Scientist: The target is a transcriptional repressor from a Phycisphaeraceae bacterium. The site combines exposed strand edges, which need hydrogen-bond partners, with a hydrophobic surface fringed by charges. How does a 92-residue minibinder satisfy both?

Target sequence: MNPEEARALFRSRDLRCTKQREEIYVALAASKSHPTAEELFTQVRSAEPGLSLATVYNTLETLEQCGLVRKLPSVDGKGPCRFDADVSAHVHLALPDGRILDLPRELAEPFLSALGETLRQRVEALTGEVVHRLSLHLTAHAETPPKGDFCASDDDAPASS

Starting binder: GRFANANAFFMIEFRSGGKIYRLYSGGENADFVREVAKDVLDELYDYMKELEKKIEKYSEEDQKIIKKVLEFLENIEKGRYSDEMLIIPLPQ

Computed backbone of the complex, before any changes:
């Protein structure tokens, strides 16, 4: 990923291009570690002395909302979310130390392609919704769900107060 | 299937109309989520076993990842606790 490619993606999403947004996105896209917002901030702050952690967080949220970034929840639901600029379909294994291993796209693609449209259609039939960015998350826990991002529907998201 | 008796946490996540929807194996749609998850796990396990049969053709790094994913799937199948989470993004 180079800065010109980042700007083209931002323009395609009607997102204002700023040097800070571009550097955050380019750094994320170059990362193989799926960093947290704090880890990414540490990576870019030397090149951007005026950068704040809040700006990194807000930028990542904006990029996630427009589909340029995928937010990956923590394994136990208590740790910070991790972020991935590769929004193409591939299989992730999130480890307890916070690392995320990827089944490489070349290995995962035949399986993911074979899952096909049927699964999306089943979810649409159940919910009555038009479904985008569908994913399945699995842990080898007892029936008690992990805390955090797995707790609630988006009806629990912050509303205007 | 192989995962018919799996008792693990499953969640389906998707977006619609600017909202995020999460369906849980312990929630209102538990039977649906478990059925979907077990179907997907059966397909993934079979696929990963095919990769394992030809494991030597892959790099050492890929071999480790293939084995790690299979180990996770076996933990789910056998009800063994694991601190790991598998995330399977499904095509549009």
């Amino acid at each position: 990923m180079n800065p010109e490619e980042a700007r083209a993606l931002f323009r395609s999403r009607d997102l204002r291009c700023t040097k800070q947004r571009e550097e955050i996105y380019v750094a994320l896209a170059a990362s193989k570690s799926h960093p947290t917002a704090e880890e990414l901030f540490t990576q870019v702050r030397s090149a951007e002395p005026g950068l704040s952690l809040a700006t990194v967080y807000n930028t990542l949220e904006t990029l996630e909302q427009c589909g340029l970034v995928r937010k990956l929840p923590s394994v136990d639901g208590k740790g910070p979310c991790r972020f991935d600029a590769d929004v193409s379909a591939h299989v992730h294994l999130a480890l307890p130390d916070g690392r995320i291993l990827d089944l490489p796209r070349e290995l995962a693609e035949p399986f993911l392609s074979a899952l096909g449209e049927t699964l999306r259609q089943r979810v649409e039939a159940l919910t009555g919704e038009v479904v985008h960015r569908l994913s399945l998350h699995l842990t080898a826990h007892a029936e008690t769900p992990p805390k955090g991002d797995f707790c609630a529907s988006d009806d629990d998201a912050p509303a205007s107060s | 299937g192989r995962f018919a008796n799996a008792n693990a946490f499953f969640m389906i996540e998707f977006r619609s109309g600017g909202k995020i929807y999460r369906l849980y194996s312990g929630g209102e749609n538990a039977d649906f989520v478990r059925e979907v998850a077990k179907d997907v796990l059966d397909e993934l396990y079979d696929y990963m076993k095919e990769l394992e049969k030809k494991i030597e053709k892959y790099s050492e790094e890929d071999q480790k990842i293939i084995k790690k994913v299979l180990e996770f799937l076996e933990n789910i199948e056998k009800g063994r606790y694991s601190d790991e989470m598998l995330i399977i993004p499904l095509p549009q």

Colleague: It starts with its first and third strands paired along the target's H132–T139 stretch, and its two helices covering nonpolar side chains nearby. All structures and binding outcomes here are computed predictions, not measurements.

Scientist: What does F72Q do in the binder's second helix?

Colleague: Predicted binding is about the same. The phenylalanine lies against target L93, L138 and T139, while glutamine reaches only L93, so the ring seems dispensable. The starting design remains the current lead.

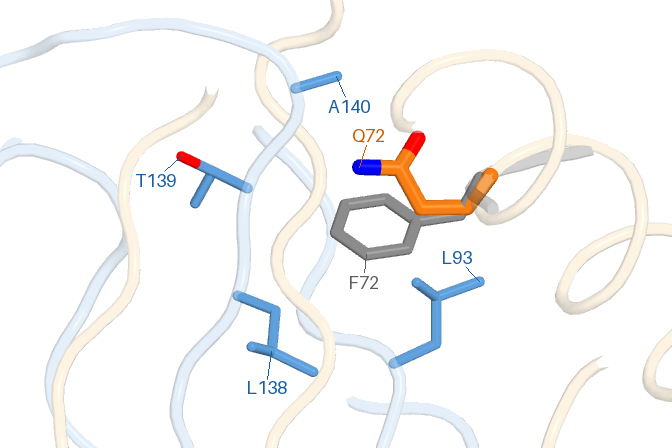
F72Q beside target L93, L138, T139 and A140, with the old side chain gray, the new one orange and target residues blue. In every panel, a dashed line is a polar contact in that particular model; the description keeps to bonds found in a majority of the models.

Scientist: And D42E in the first helix, with L86V in the third strand?

Colleague: That mutant is predicted to bind better and becomes the current lead. Neither acid at position 42 makes steady target contact. Valine gives up target V91 and L93 but keeps its packing and backbone pairing with L138. Its branched shape may suit the strand, though either substitution could be responsible.

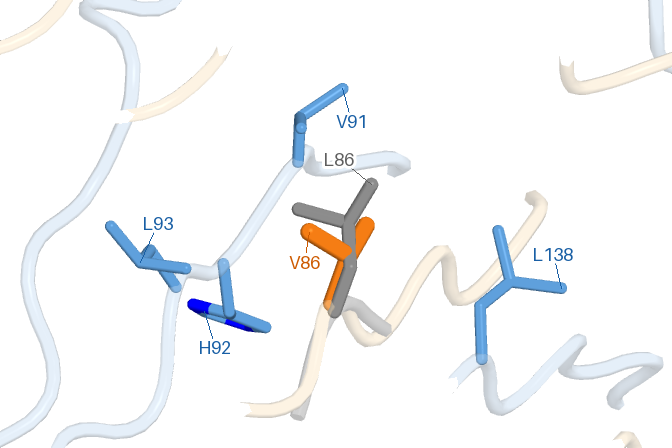
L86V with target V91, H92, L93 and L138.

Scientist: Next, D62E in the second helix and P89G in the third strand?

Colleague: They are predicted to be tolerated, with no gain, so the lead stands. E62 still touches target L107 but leaves P104. Glycine loses proline's packing with R70, H90 and H92 yet retains the backbone bond to H90, which may matter more.

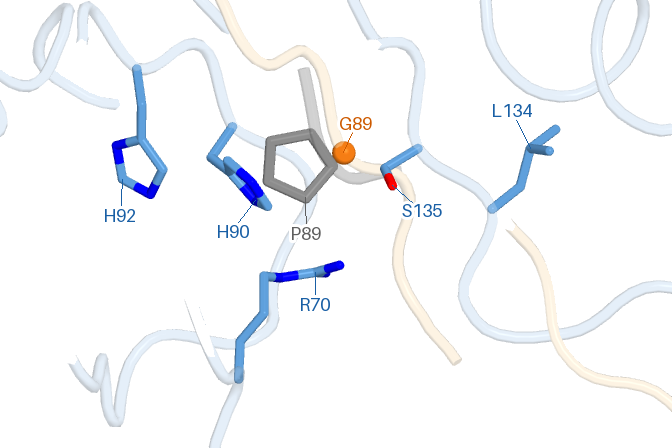
P89G near target R70, H90, H92, L134 and S135.

Scientist: What about R15Q and L90R, in the first and third strands?

Colleague: The modelled interface deteriorates, and both are dropped. Q15 forfeits a salt bridge to target E64, although it replaces a like-charge encounter with R133 by a hydrogen bond. R90 abandons target G116, L119 and the backbone pairing with L134, turning toward E109 and S113. A charge probably fits leucine's nonpolar niche poorly, but the two effects aren't separated.

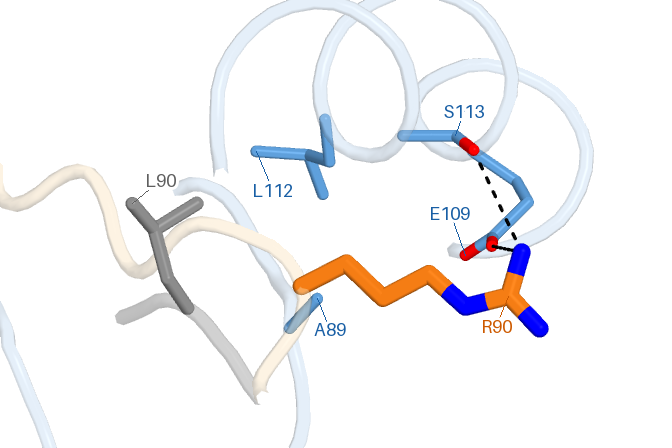
L90R, with the old binder overlaid on the new pose, near target A89, E109, L112 and S113.

Scientist: How does Y58T fare, in the loop between the helices?

Colleague: The modelled interface is essentially as good as before, and the lead is unchanged. Tyrosine touches target L107, whereas threonine has no lasting partner. Other binder residues also cover L107, perhaps making this contact redundant.

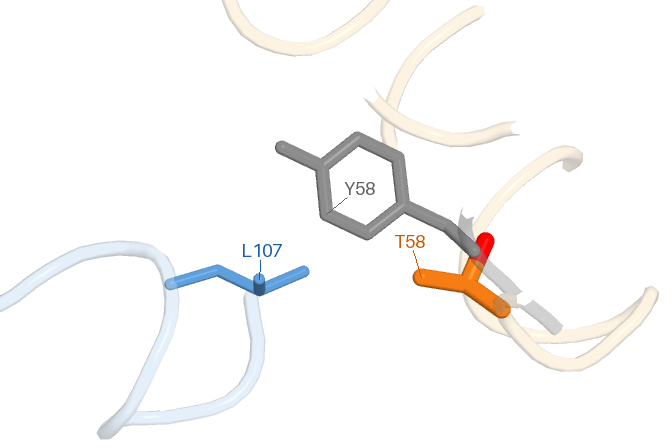
Y58T beside target L107.

Scientist: Suppose the first helix takes V36L and V40W?

Colleague: This mutant is predicted to bind worse and is set aside. L36 adds target R122 to its L119 contact, and W40 spreads beyond L115 and L136 to F111, L112 and L119. More contact need not mean a better fit: the extra bulk may crowd this surface.

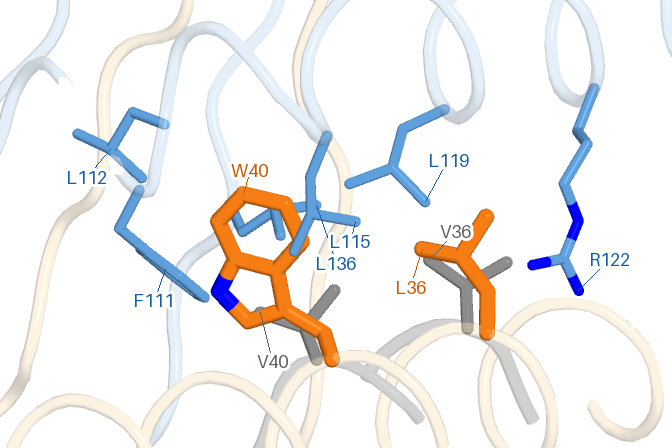
V40W and V36L among target F111, L112, L115, L119, R122 and L136.

Scientist: Then E13K in the first strand, with N29L in a loop?

Colleague: Together they are predicted to impair binding, so neither stays. K13 preserves the backbone pairing with target S135 and gains a salt bridge to D156, while L29 touches L126 as asparagine does. Binder F14 loses target T127 and binder M85 loses A94, but the contacts offer no clear explanation.

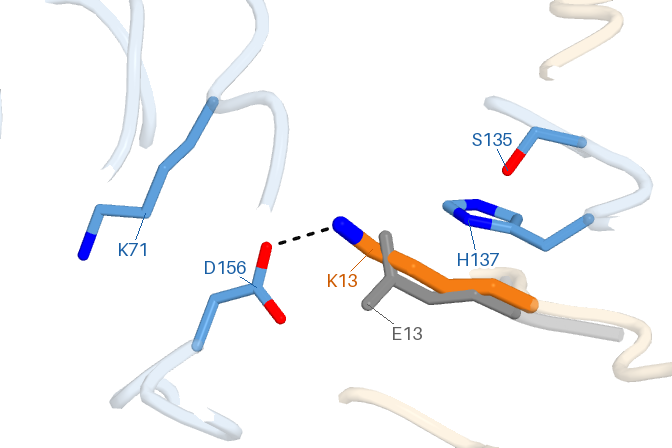
E13K with target K71, S135, H137 and D156.

Scientist: What happens with F9L, just before the first strand, and I65V in the second helix?

Colleague: Predicted binding holds level, leaving the lead in place. L9 keeps backbone pairing with target T139 but loses H141 and P145. The shorter V65 retains L103 and releases D102. Those lost contacts appear to be of little consequence.

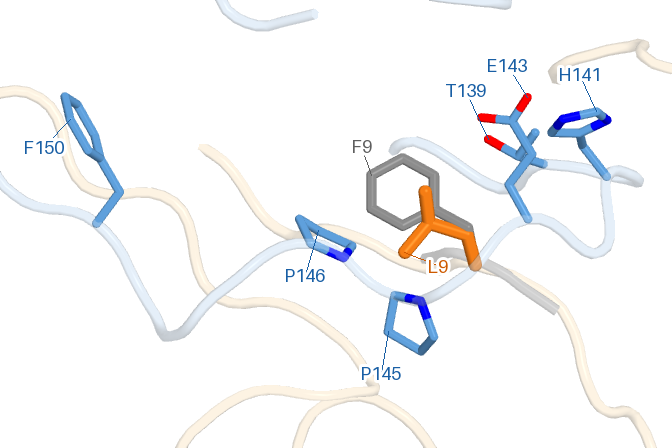
F9L near target T139, H141, E143, P145, P146 and F150.

Scientist: And L44A in the first helix, plus M85L in the third strand?

Colleague: The pair is predicted to be tolerated, without displacing the lead. Even alanine reaches target F111. L85 trades side-chain contacts with P73 and A94 for H137 and L138, while its backbone stays paired with A94, so the exchange may roughly balance.

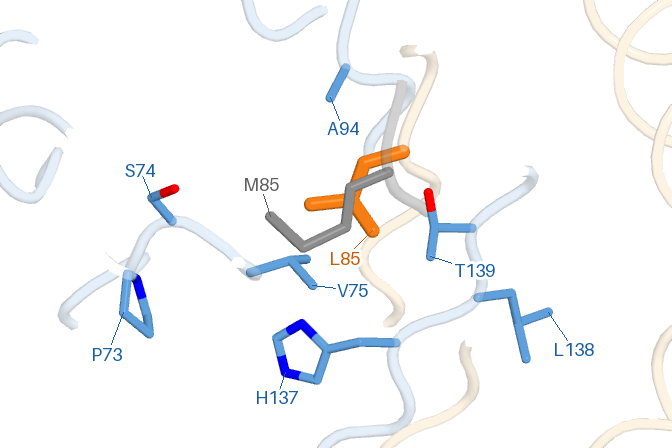
M85L among target P73, S74, V75, A94, H137, L138 and T139.

Scientist: What about F9L alone?

Colleague: It makes little difference to predicted binding, and the lead stays. Leucine loses the backbone bond to target H141 but pairs with T139 and, in this model, touches P145. An aromatic ring seems unnecessary here.

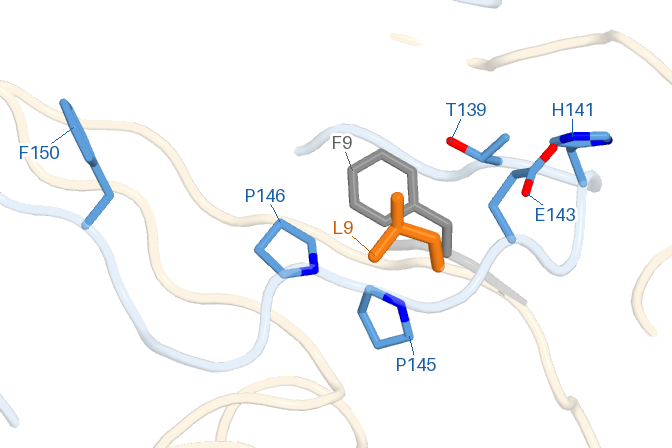
F9L as a single substitution, near target T139, H141, E143, P145, P146 and F150.

Scientist: How about G26D, in the loop after the second strand?

Colleague: It is predicted to improve binding, making this mutant the current lead. Glycine has no steady partner, whereas aspartate forms a salt bridge with target K147, and binder Y24 now rests against that lysine too. This substitution alone earns the gain, plausibly by matching a positive charge on the target's tail.

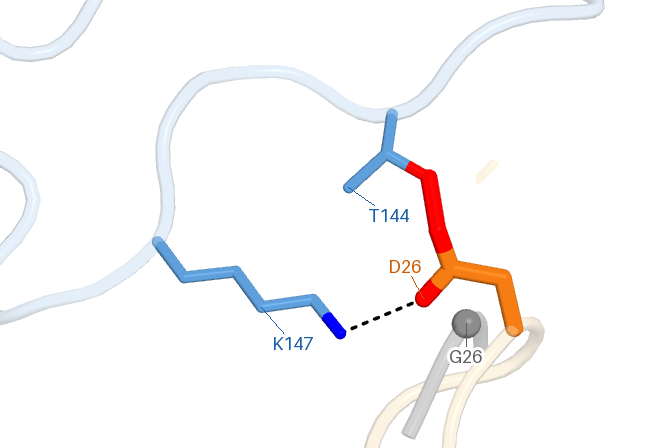
G26D with target T144 and K147.

Scientist: Next come G27P and D83N, both in loops.

Colleague: That mutant is predicted to bind far worse and is discarded. G27 only grazes target K147, and proline makes no steady contact. N83 leaves target P96 and just brushes A142. Such small changes hardly explain the drop; proline may distort the loop carrying D26, but that is conjecture.

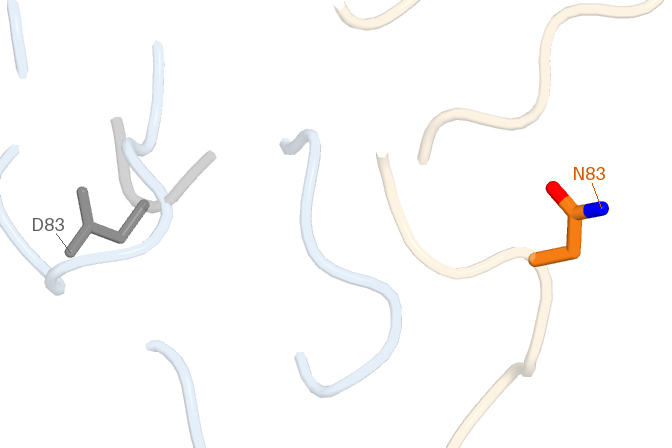
D83N, with the old binder overlaid on the new pose and no target residue near enough to draw.

Scientist: What of A8N near the binder's N-terminus, with P89S?

Colleague: The modelled interface improves, and both enter the current lead. Alanine scarcely reaches target T139, while asparagine hydrogen-bonds to its backbone. S89 keeps R70, loses H92 and pairs with the backbone of H90. Serine offers a backbone NH that proline lacks, but proline and glycine also bond to H90 in earlier models, so the credit is uncertain.

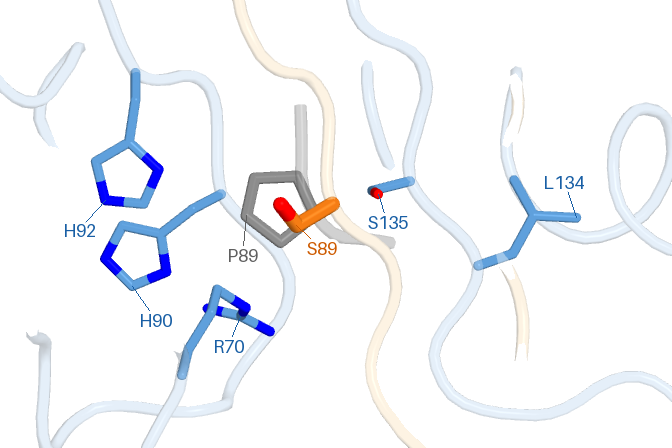
P89S near target R70, H90, H92, L134 and S135.

Scientist: And F14P, within the first strand?

Colleague: It is predicted to be severely damaging and is not kept. Phenylalanine nestles among target V123, T127, E129, V131 and L134; proline merely skims E129 through H132. The pairing also slips, with binder F9 bonding to H137 instead of T139. Proline probably both removes a hydrophobic anchor and disrupts the strand.

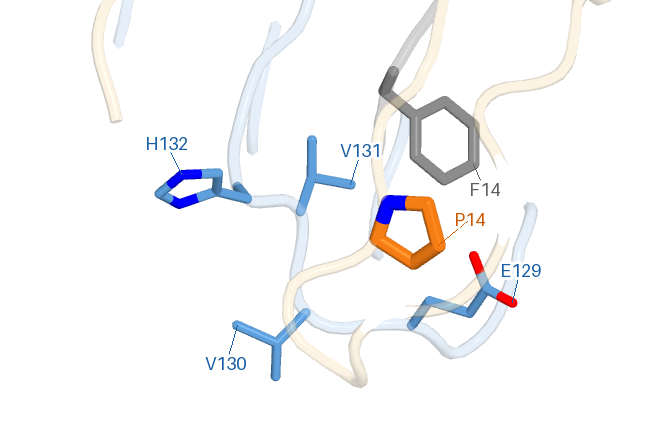
F14P, with the old binder overlaid on the new pose, near target E129, V130, V131 and H132.

Scientist: What do Y81E and V86I do, before and within the third strand?

Colleague: They leave predicted binding about level, so the lead holds. E81 still touches target H141 and swaps packing against A142 for a hydrogen bond to its backbone. I86 loses side-chain contact with L138 but keeps the backbone pairing, which may be sufficient.

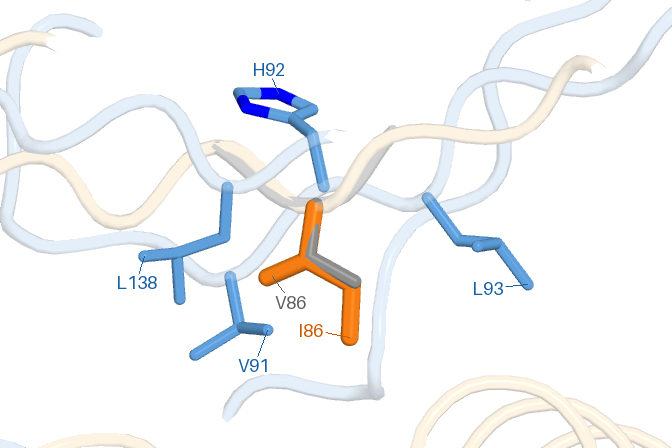
V86I with target V91, H92, L93 and L138.

Scientist: And F10N with E13S, both in the first strand?

Colleague: The mutant is predicted to bind worse, and neither is retained. N10 still meets target L138, and S13 still pairs with S135, so the contacts say little. A polar amide may cover leucine poorly. Both mutants that replace E13 fare worse, but each carries another substitution.

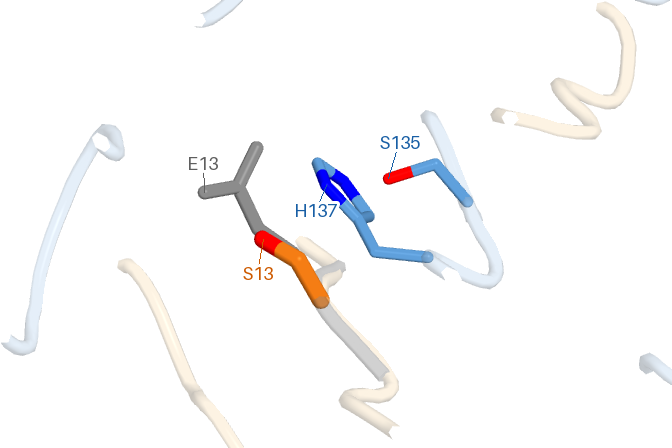
E13S beside target S135 and H137.

Scientist: Which design is best overall?

Colleague: The current lead, carrying A8N, G26D, D42E, L86V and P89S. It is predicted to bind far better than the start, with a confidently modelled interface.

Final binder: GRFANANNFFMIEFRSGGKIYRLYSDGENADFVREVAKDVLEELYDYMKELEKKIEKYSEEDQKIIKKVLEFLENIEKGRYSDEMVIISLPQ

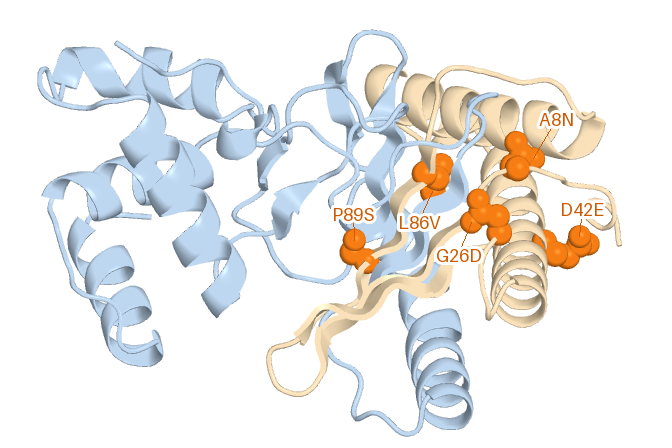
The final complex, with the target pale blue, the binder pale orange and side chains that differ from the start as orange spheres.

Scientist: So what does this target want from a binder?

Colleague: The predictions favor intact strand pairing: binder positions 9, 11, 13 and 15 run along one side of target H132–T139, and 86, 88 and 90 along the other. They favor a large hydrophobe at binder position 14 and an acid at 26, facing target K147. With less certainty, they favor nonpolar side chains at 10 and 90, compact ones at 36 and 40, a branched one at 86, and the polar pair N8 and S89. Binder positions 9, 58 and 72 tolerate smaller side chains. Avoid proline at 14, and be wary of proline at 27, charge at 90, extra bulk at 36 and 40, or replacing E13, R15 or D83, although these warnings rest on paired substitutions.